# Designing a nanobody against a Flavobacterium recombinase domain-containing protein

The target is a recombinase domain-containing protein from Flavobacterium.

Target sequence: MINAALKKKIVTTLGKQYSGKIIEYLNKNGVYNQKGEPYSASSIQNIVGGRKNETVESHILNLLASEQKRLKLLKIKKSKIIKNK

Starting nanobody, numbered sequentially rather than by an antibody scheme: QVQLVESGGGLVQAGGSLRLSCAASRSDVTLISIGWYRQAPGKQRELVADIFLEALTDYADSVKGRFTIARDNAKNTAYLQMNSLKPEDTAVYYCNAHDRRNLGKELWGQGTQVTVSS

Structure prediction before any mutation:
Amino acid sequence: MINAALKKKIVTTLGKQYSGKIIEYLNKNGVYNQKGEPYSASSIQNIVGGRKNETVESHILNLLASEQKRLKLLKIKKSKIIKNK
Amino acid sequence: QVQLVESGGGLVQAGGSLRLSCAASRSDVTLISIGWYRQAPGKQRELVADIFLEALTDYADSVKGRFTIARDNAKNTAYLQMNSLKPEDTAVYYCNAHDRRNLGKELWGQGTQVTVSS
């Protein structure tokens, strides 16, 4: 289950619009609810708020790791441009 | 059961440096966060630094620019490099981590004393 500290890191990494980003990621990975439909924003908000869903939780962690790597690479590229002008 | 093993504390003069280590007792776990809290006598335990997943770091304002946290995921180990130490950094430093498989449960080390003399 996601606790308050992890929720804060989700918001820091993905922004306040985190549920849309999570839903998009789940859809891209073929992860749907029990009816075979995309997760609703309210379902994602409930899971991020502590409702147990180990599959969605695992995909959220993978999304966070991927986003951190992307932002790190962008920071390195910006640093090189500044230094190597 | 995962244990956190801390090392690297001690006595150092003001302006000196120390490096703390925190290692998981098992290599088959994934720690999503590793960090340090500290507690001085008569004070509440406070966050010093943590690192979440690959790169999201958080530092107490009082240590920014002086302390650096890094992790080696292959060894389930984190390091806290503490530079420009001050007497007010004197505290017991506790390693803290979260296991990917048990997100609601915190792991704590036994603590290591850091003492900074004038």

All structures and outcomes here are computed predictions, with no experimental confirmation.

## CDR2 and the base of CDR3

Round 1 makes two substitutions in CDR2, A55→V and L56→I. A55 hydrogen-bonds through its backbone to target Q68, and L56 rests against target K9 and T12. Binding-wise, the variant is predicted to be impaired. It has no reliable pose, so its contacts are unknown. Both new side chains branch close to the backbone, which may strain the loop, but either could be responsible.

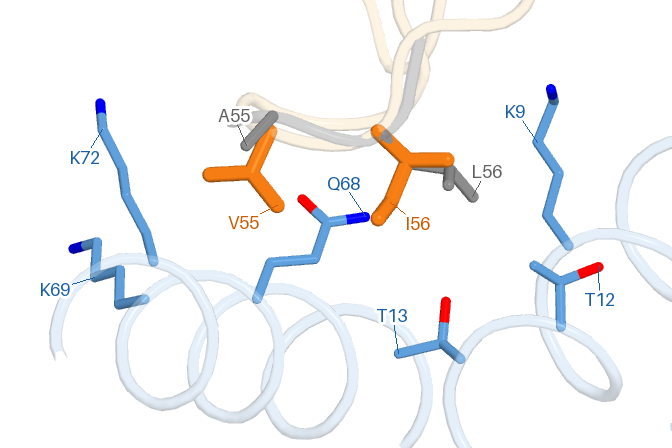
A55→V and L56→I overlaid on the earlier pose near target K9, T12 and Q68, with old side chains gray, new ones orange and target residues blue. Dashes in these pictures mark polar contacts in a single prediction; the text counts only contacts that most of the models share.

Round 2 tries H98→D in CDR3, where the histidine only grazes target N3. Once it is introduced, the predicted interaction strengthens, and D98 joins the baseline. The aspartate also just brushes N3, but binder L103 trades its backbone hydrogen bond to N3 for one with the backbone of target M1. The benefit may come from a resettled loop, or from added negative charge near a lysine-rich target.

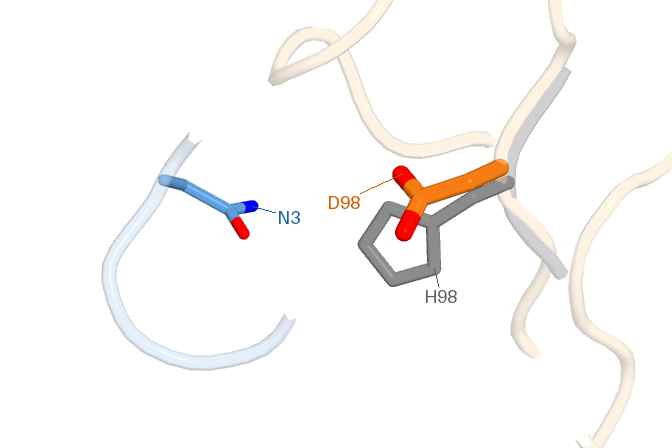
H98→D beside target N3.

Round 3 tests A55→F, replacing the alanine whose backbone bonds to target Q68. For this variant, the predicted affinity improves, and F55 is carried forward. The hydrogen bond remains, and the ring now lies against target Q68, K69 and K72. These side chains have hydrocarbon stems beneath their polar tips, and a ring can plausibly cover surface that alanine cannot reach.

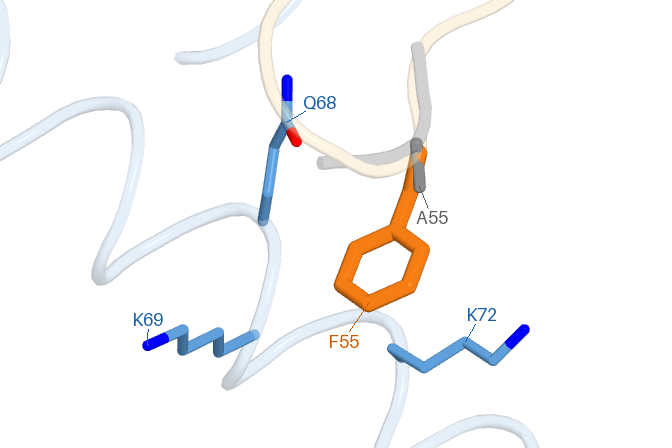
A55→F with target Q68, K69 and K72.

## CDR3 and the target's N-terminus

Round 4 introduces G104→S, where the glycine shares a backbone-to-backbone hydrogen bond with target M1. The predicted consequence for complex formation is a loss, so glycine stays. Serine still bonds to the M1 backbone, but neighboring binder L103 loses both its own bond to M1 and its packing on target L61. Glycine's flexibility may be what lets that neighbor sit properly.

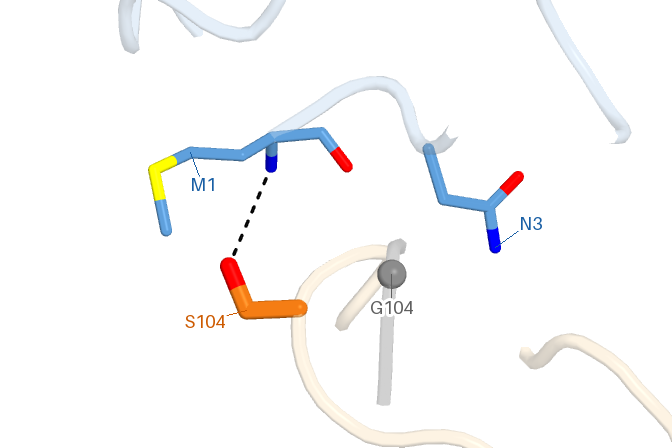
G104→S near target M1 and N3.

Round 5 pairs E54→L with L103→I. E54 makes a backbone hydrogen bond to target Q68, while L103 bonds to target M1 and contacts L6 and L61. Between the baseline and this variant, the better predicted binder is the variant, and both substitutions are kept.

L54 retains the Q68 bond and packs against target A65 and K69, although binder L53 loses a contact with Q68. I103 holds on to M1 and L61 and exchanges target L6 for E57. Leucine may suit the nonpolar surface around A65 better than glutamate does, but the credit cannot be divided between the two changes.

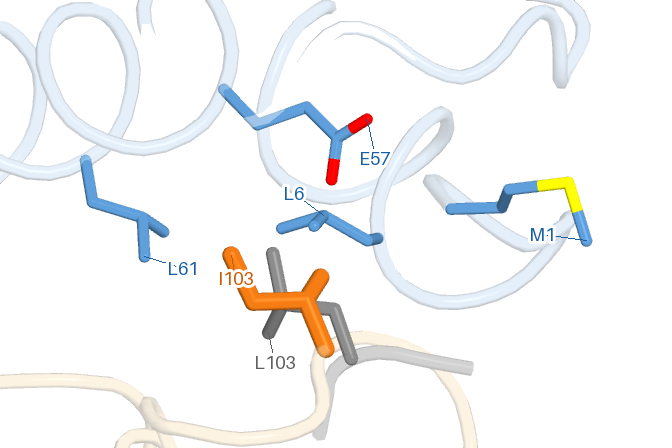
L103→I among target M1, L6, E57 and L61.

## CDR2 along the target's helices

Round 6 combines L54→H and L56→Y. L54 lies on target A65 and K69 and bonds to Q68, while L56 now touches T12. Per the model, the pair greatly impairs recognition of the target, and the baseline stands. No dependable pose emerges. These more polar rings may fit poorly where the leucines sat, though neither is tested alone.

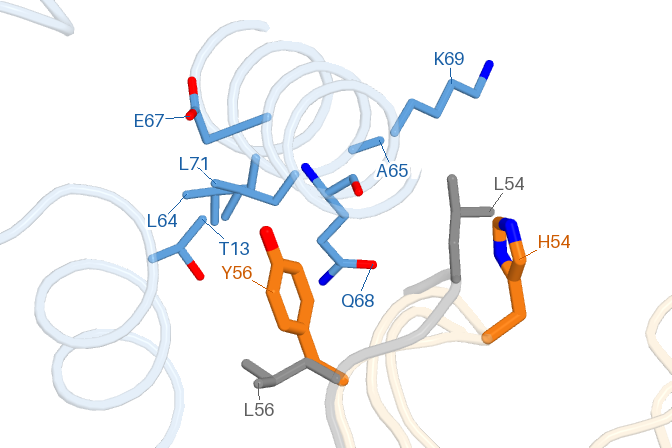
L54→H and L56→Y overlaid on the earlier pose near target T13, A65, Q68 and K69.

Round 7 makes L53→F and L54→Y. L53 contacts target L64 and A65, beside L54 on A65 and K69. In binding terms, the variant is predicted to be severely impaired, and it is dropped. F53 touches target L61 in place of L64. Y54 keeps A65 and the Q68 bond but packs on Q68 instead of K69, and binder D58 gains a salt bridge to target K8. Adjacent rings may be too bulky to sit against the helix as the leucines do.

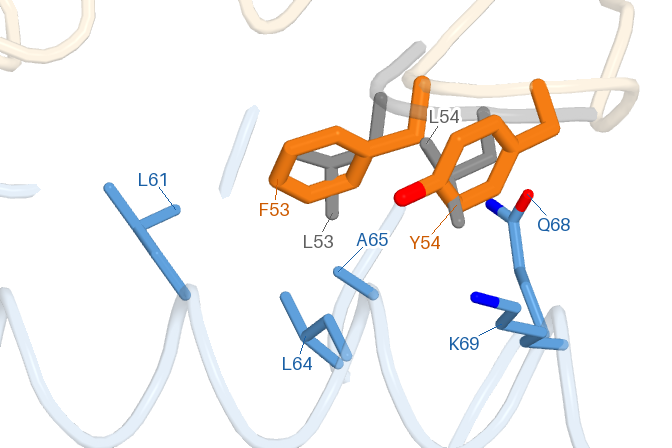
L53→F and L54→Y along target L61, L64, A65, Q68 and K69.

## Charged residues around the interface

Round 8 tries D50→I with R100→L. D50 forms a salt bridge with target K9. R100 hydrogen-bonds to target S58, including its backbone, and to N62, while lying against L61. With these substitutions in place, the predicted interaction weakens sharply, so neither is kept. The nanobody adopts a different pose, with I50 on target K77 and L100 on N62 and A65. Hydrocarbon side chains cannot replace those polar bonds, which probably help set the binder's orientation.

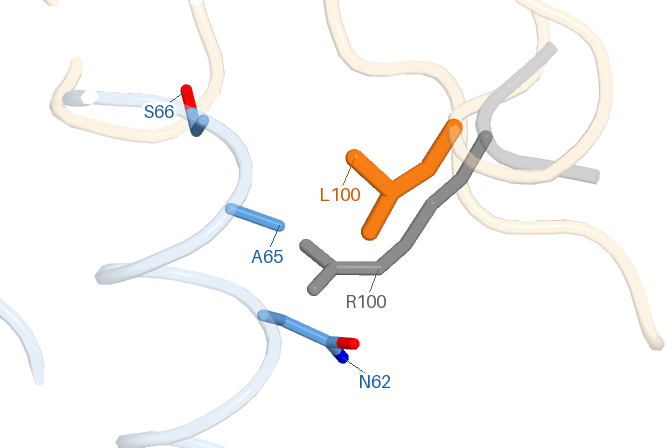
R100→L near target N62, A65 and S66, with the old binder overlaid on the new pose.

Round 9 tests L53→R and D58→L. L53 sits on target L64 and A65, and binder D58 only skims target K9. For this variant, the computed affinity declines steeply, and the baseline holds. The model cannot place it with confidence. Putting a positive charge on a nonpolar patch flanked by lysines is a plausible cause, though losing the aspartate could also contribute.

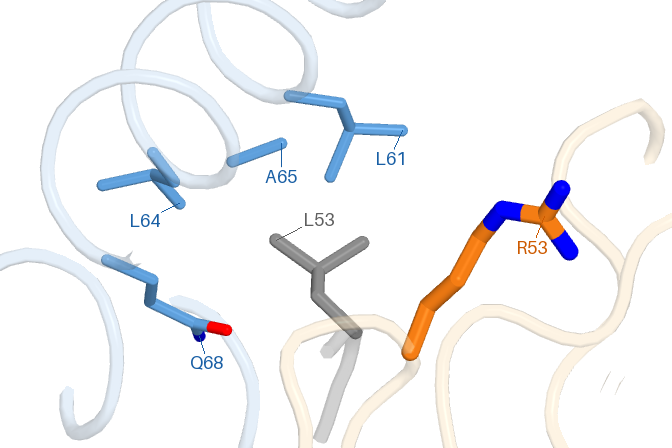
L53→R overlaid on the earlier pose near target L61, L64, A65 and Q68.

Round 10 brings L54→M and D58→E, changing the leucine on target A65 and K69 and the aspartate that grazes target K9. The expected effect on complex formation is a loss, and both are set aside. Yet M54 keeps the leucine's contacts, E58 forms salt bridges with target K8 and K9, and binder L53 regains target Q68. The contacts do not explain the result, though exposed salt bridges often contribute little because water competes for the charges.

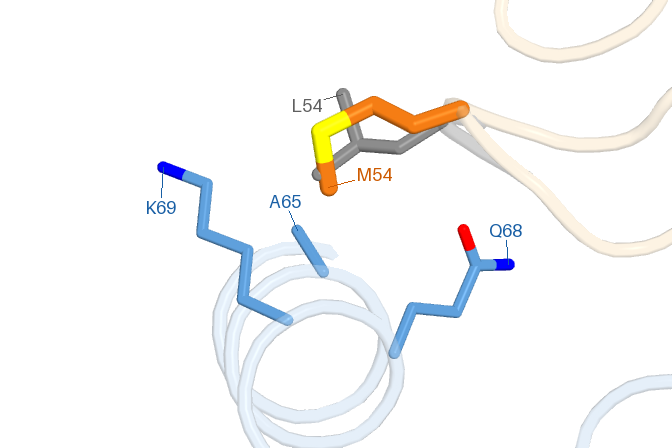
L54→M beside target A65, Q68 and K69.

## The phenylalanines of CDR2

Round 11 makes the single substitution F52→L. The phenylalanine packs against target L6, K9 and L64, and its backbone bonds to Q68. Of the two designs, the baseline is by far the better predicted binder and remains in place. The variant has no trustworthy pose. F52 spans two helical stretches of the target, and leucine is probably too small to fill that space.

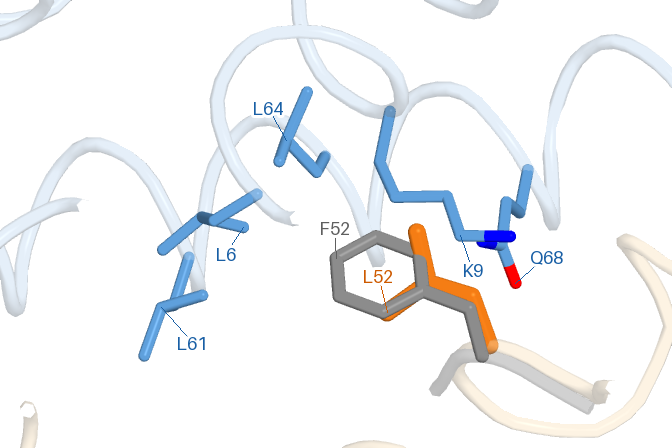
F52→L overlaid on the earlier pose among target L6, K9, L64 and Q68.

Round 12 combines F52→L with L53→G, altering both the ring on target L6, K9 and L64 and the leucine on L64 and A65. According to the model, recognition of the target suffers badly, and the pair is discarded. Again no pose is reliable. Glycine removes further nonpolar surface, but F52→L alone already produces a large predicted loss, so this says little about position 53.

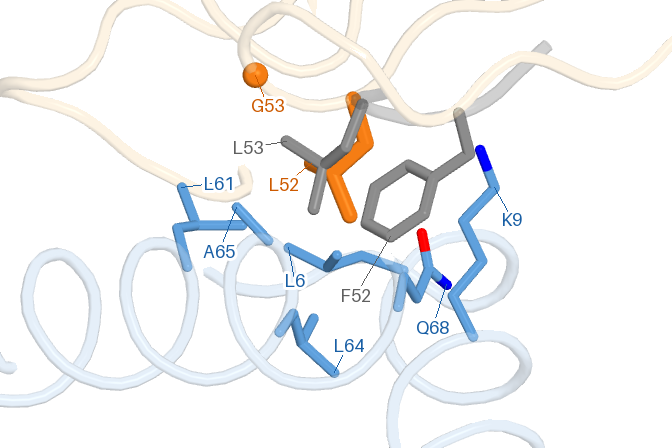
F52→L and L53→G with target L6, K9, L64 and A65.

Round 13 tests F55→L. In the current baseline, F55 lies against target Q68 and K72 and bonds to Q68 through its backbone. Predicted binding is heavily impaired, so F55 stays. Leucine keeps those same contacts. Nearby, binder L54 loses target A65, while binder L53 and L56 pick up target Q68 and K9, respectively. These shifts hardly explain so large a drop. Together with round 3, the result suggests that a flat aromatic face matters here, perhaps for stacking against glutamine and lysine.

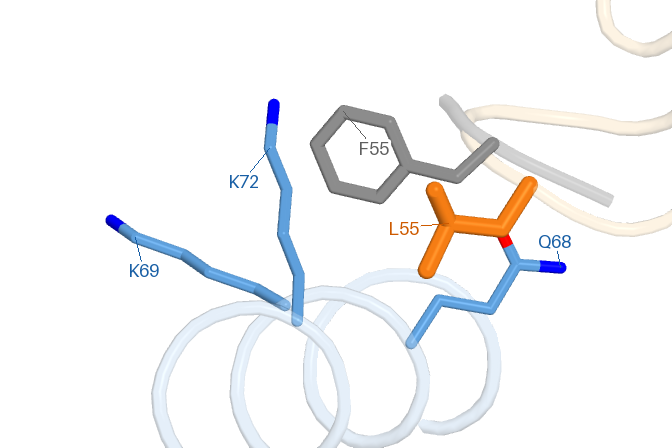
F55→L beside target Q68, K69 and K72.

## The flanks of CDR3

Round 14 pairs R100→G with E106→L. R100 bonds to target S58 and N62 and leans on L61, whereas E106 hardly reaches target N3. Once both are introduced, the modelled interaction weakens greatly, and the baseline is unchanged. G100 makes no consistent contact, L106 remains marginal, and binder L56 gains target K9. Losing the arginine's bonds is the likelier cause, in line with round 8, although both rounds include a second substitution.

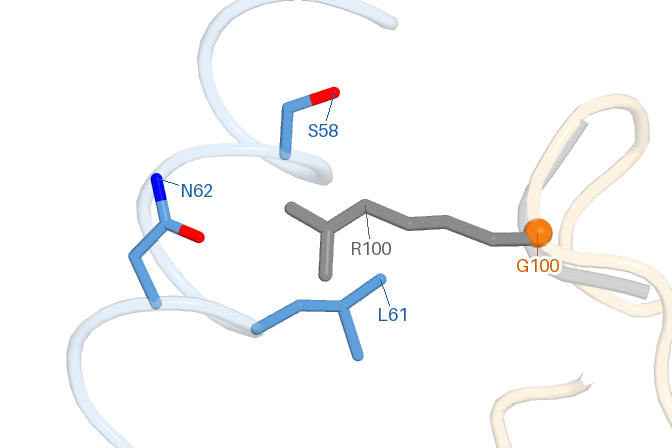
R100→G near target S58, L61 and N62.

## CDR2 around target L64

Round 15 makes L53→F and L54→I, replacing the leucines that together cover target L64, A65 and K69. The variant's predicted affinity falls sharply, and it is not kept. The model finds no convincing pose. Both replacements are hydrophobic, so shape is probably the issue. L53→F also appears in round 7's large loss, but is never tested alone.

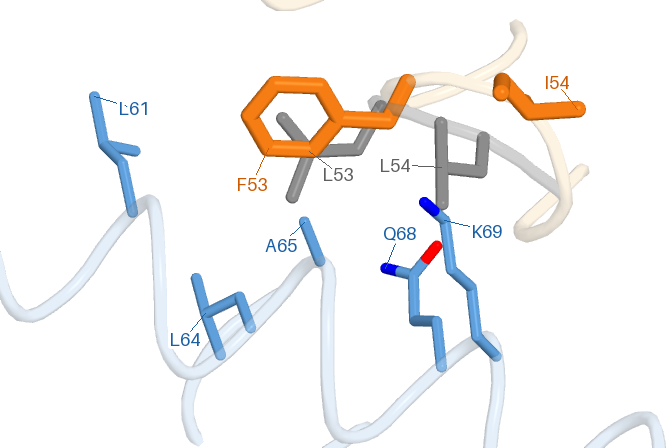
L53→F and L54→I overlaid on the earlier pose along target L64, A65, Q68 and K69.

Round 16 tries F52→V, at the ring that contacts target L6, K9 and L64. The predicted result for complex formation is a large loss, leaving F52 in place. As with leucine, no credible pose emerges, which supports the idea that this site needs a larger side chain.

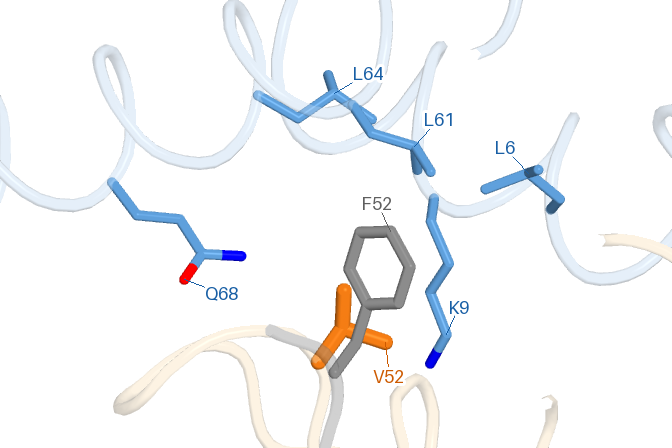
F52→V overlaid on the earlier pose among target L6, K9, L64 and Q68.

## What this target wants from a binder

The best design is the one from round 5, carrying E54→L, A55→F, H98→D and L103→I. It is predicted to bind far better than the starting nanobody, and its interface is modelled with confidence.

Final sequence: QVQLVESGGGLVQAGGSLRLSCAASRSDVTLISIGWYRQAPGKQRELVADIFLLFLTDYADSVKGRFTIARDNAKNTAYLQMNSLKPEDTAVYYCNADDRRNIGKELWGQGTQVTVSS

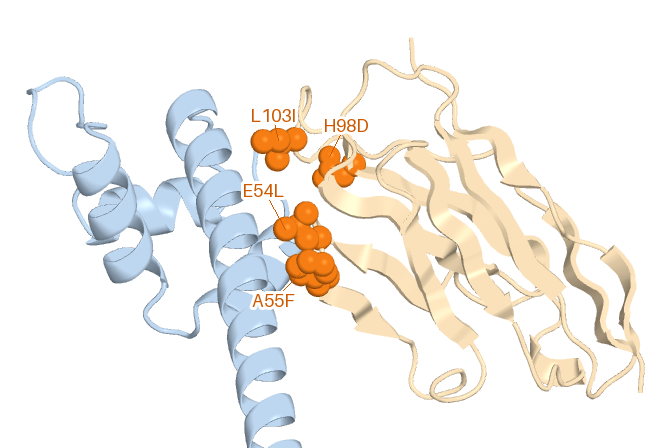
The whole final complex, with the target pale blue, the binder pale orange and side chains that differ from the start shown as orange spheres.

The predictions favor a hydrophobic CDR2 whose backbone hydrogen-bonds to target Q68. The clearest preferences are for phenylalanine at binder position 52, against target L6, K9 and L64, and at 55, against Q68 and K72. Leucines at 53, 54 and 56 cover target L64, A65, K69 and T12, although the evidence for each comes from paired substitutions.

Around that core, the favored design keeps binder D50 paired with target K9 and binder R100 bonded to target S58 and N62. Binder I32 and I103 pack on target L61, and I103 also bonds to the M1 backbone. Aspartate is preferred to histidine at binder position 98, and glycine to serine at 104.

The predictions argue against shrinking either phenylalanine, crowding positions 53 and 54 with rings, or stripping out the polar anchors at 50 and 100. Extra salt bridges from binder position 58 to target K8 or K9 appear only in variants predicted to bind worse, so a new contact is not enough reason to keep a substitution.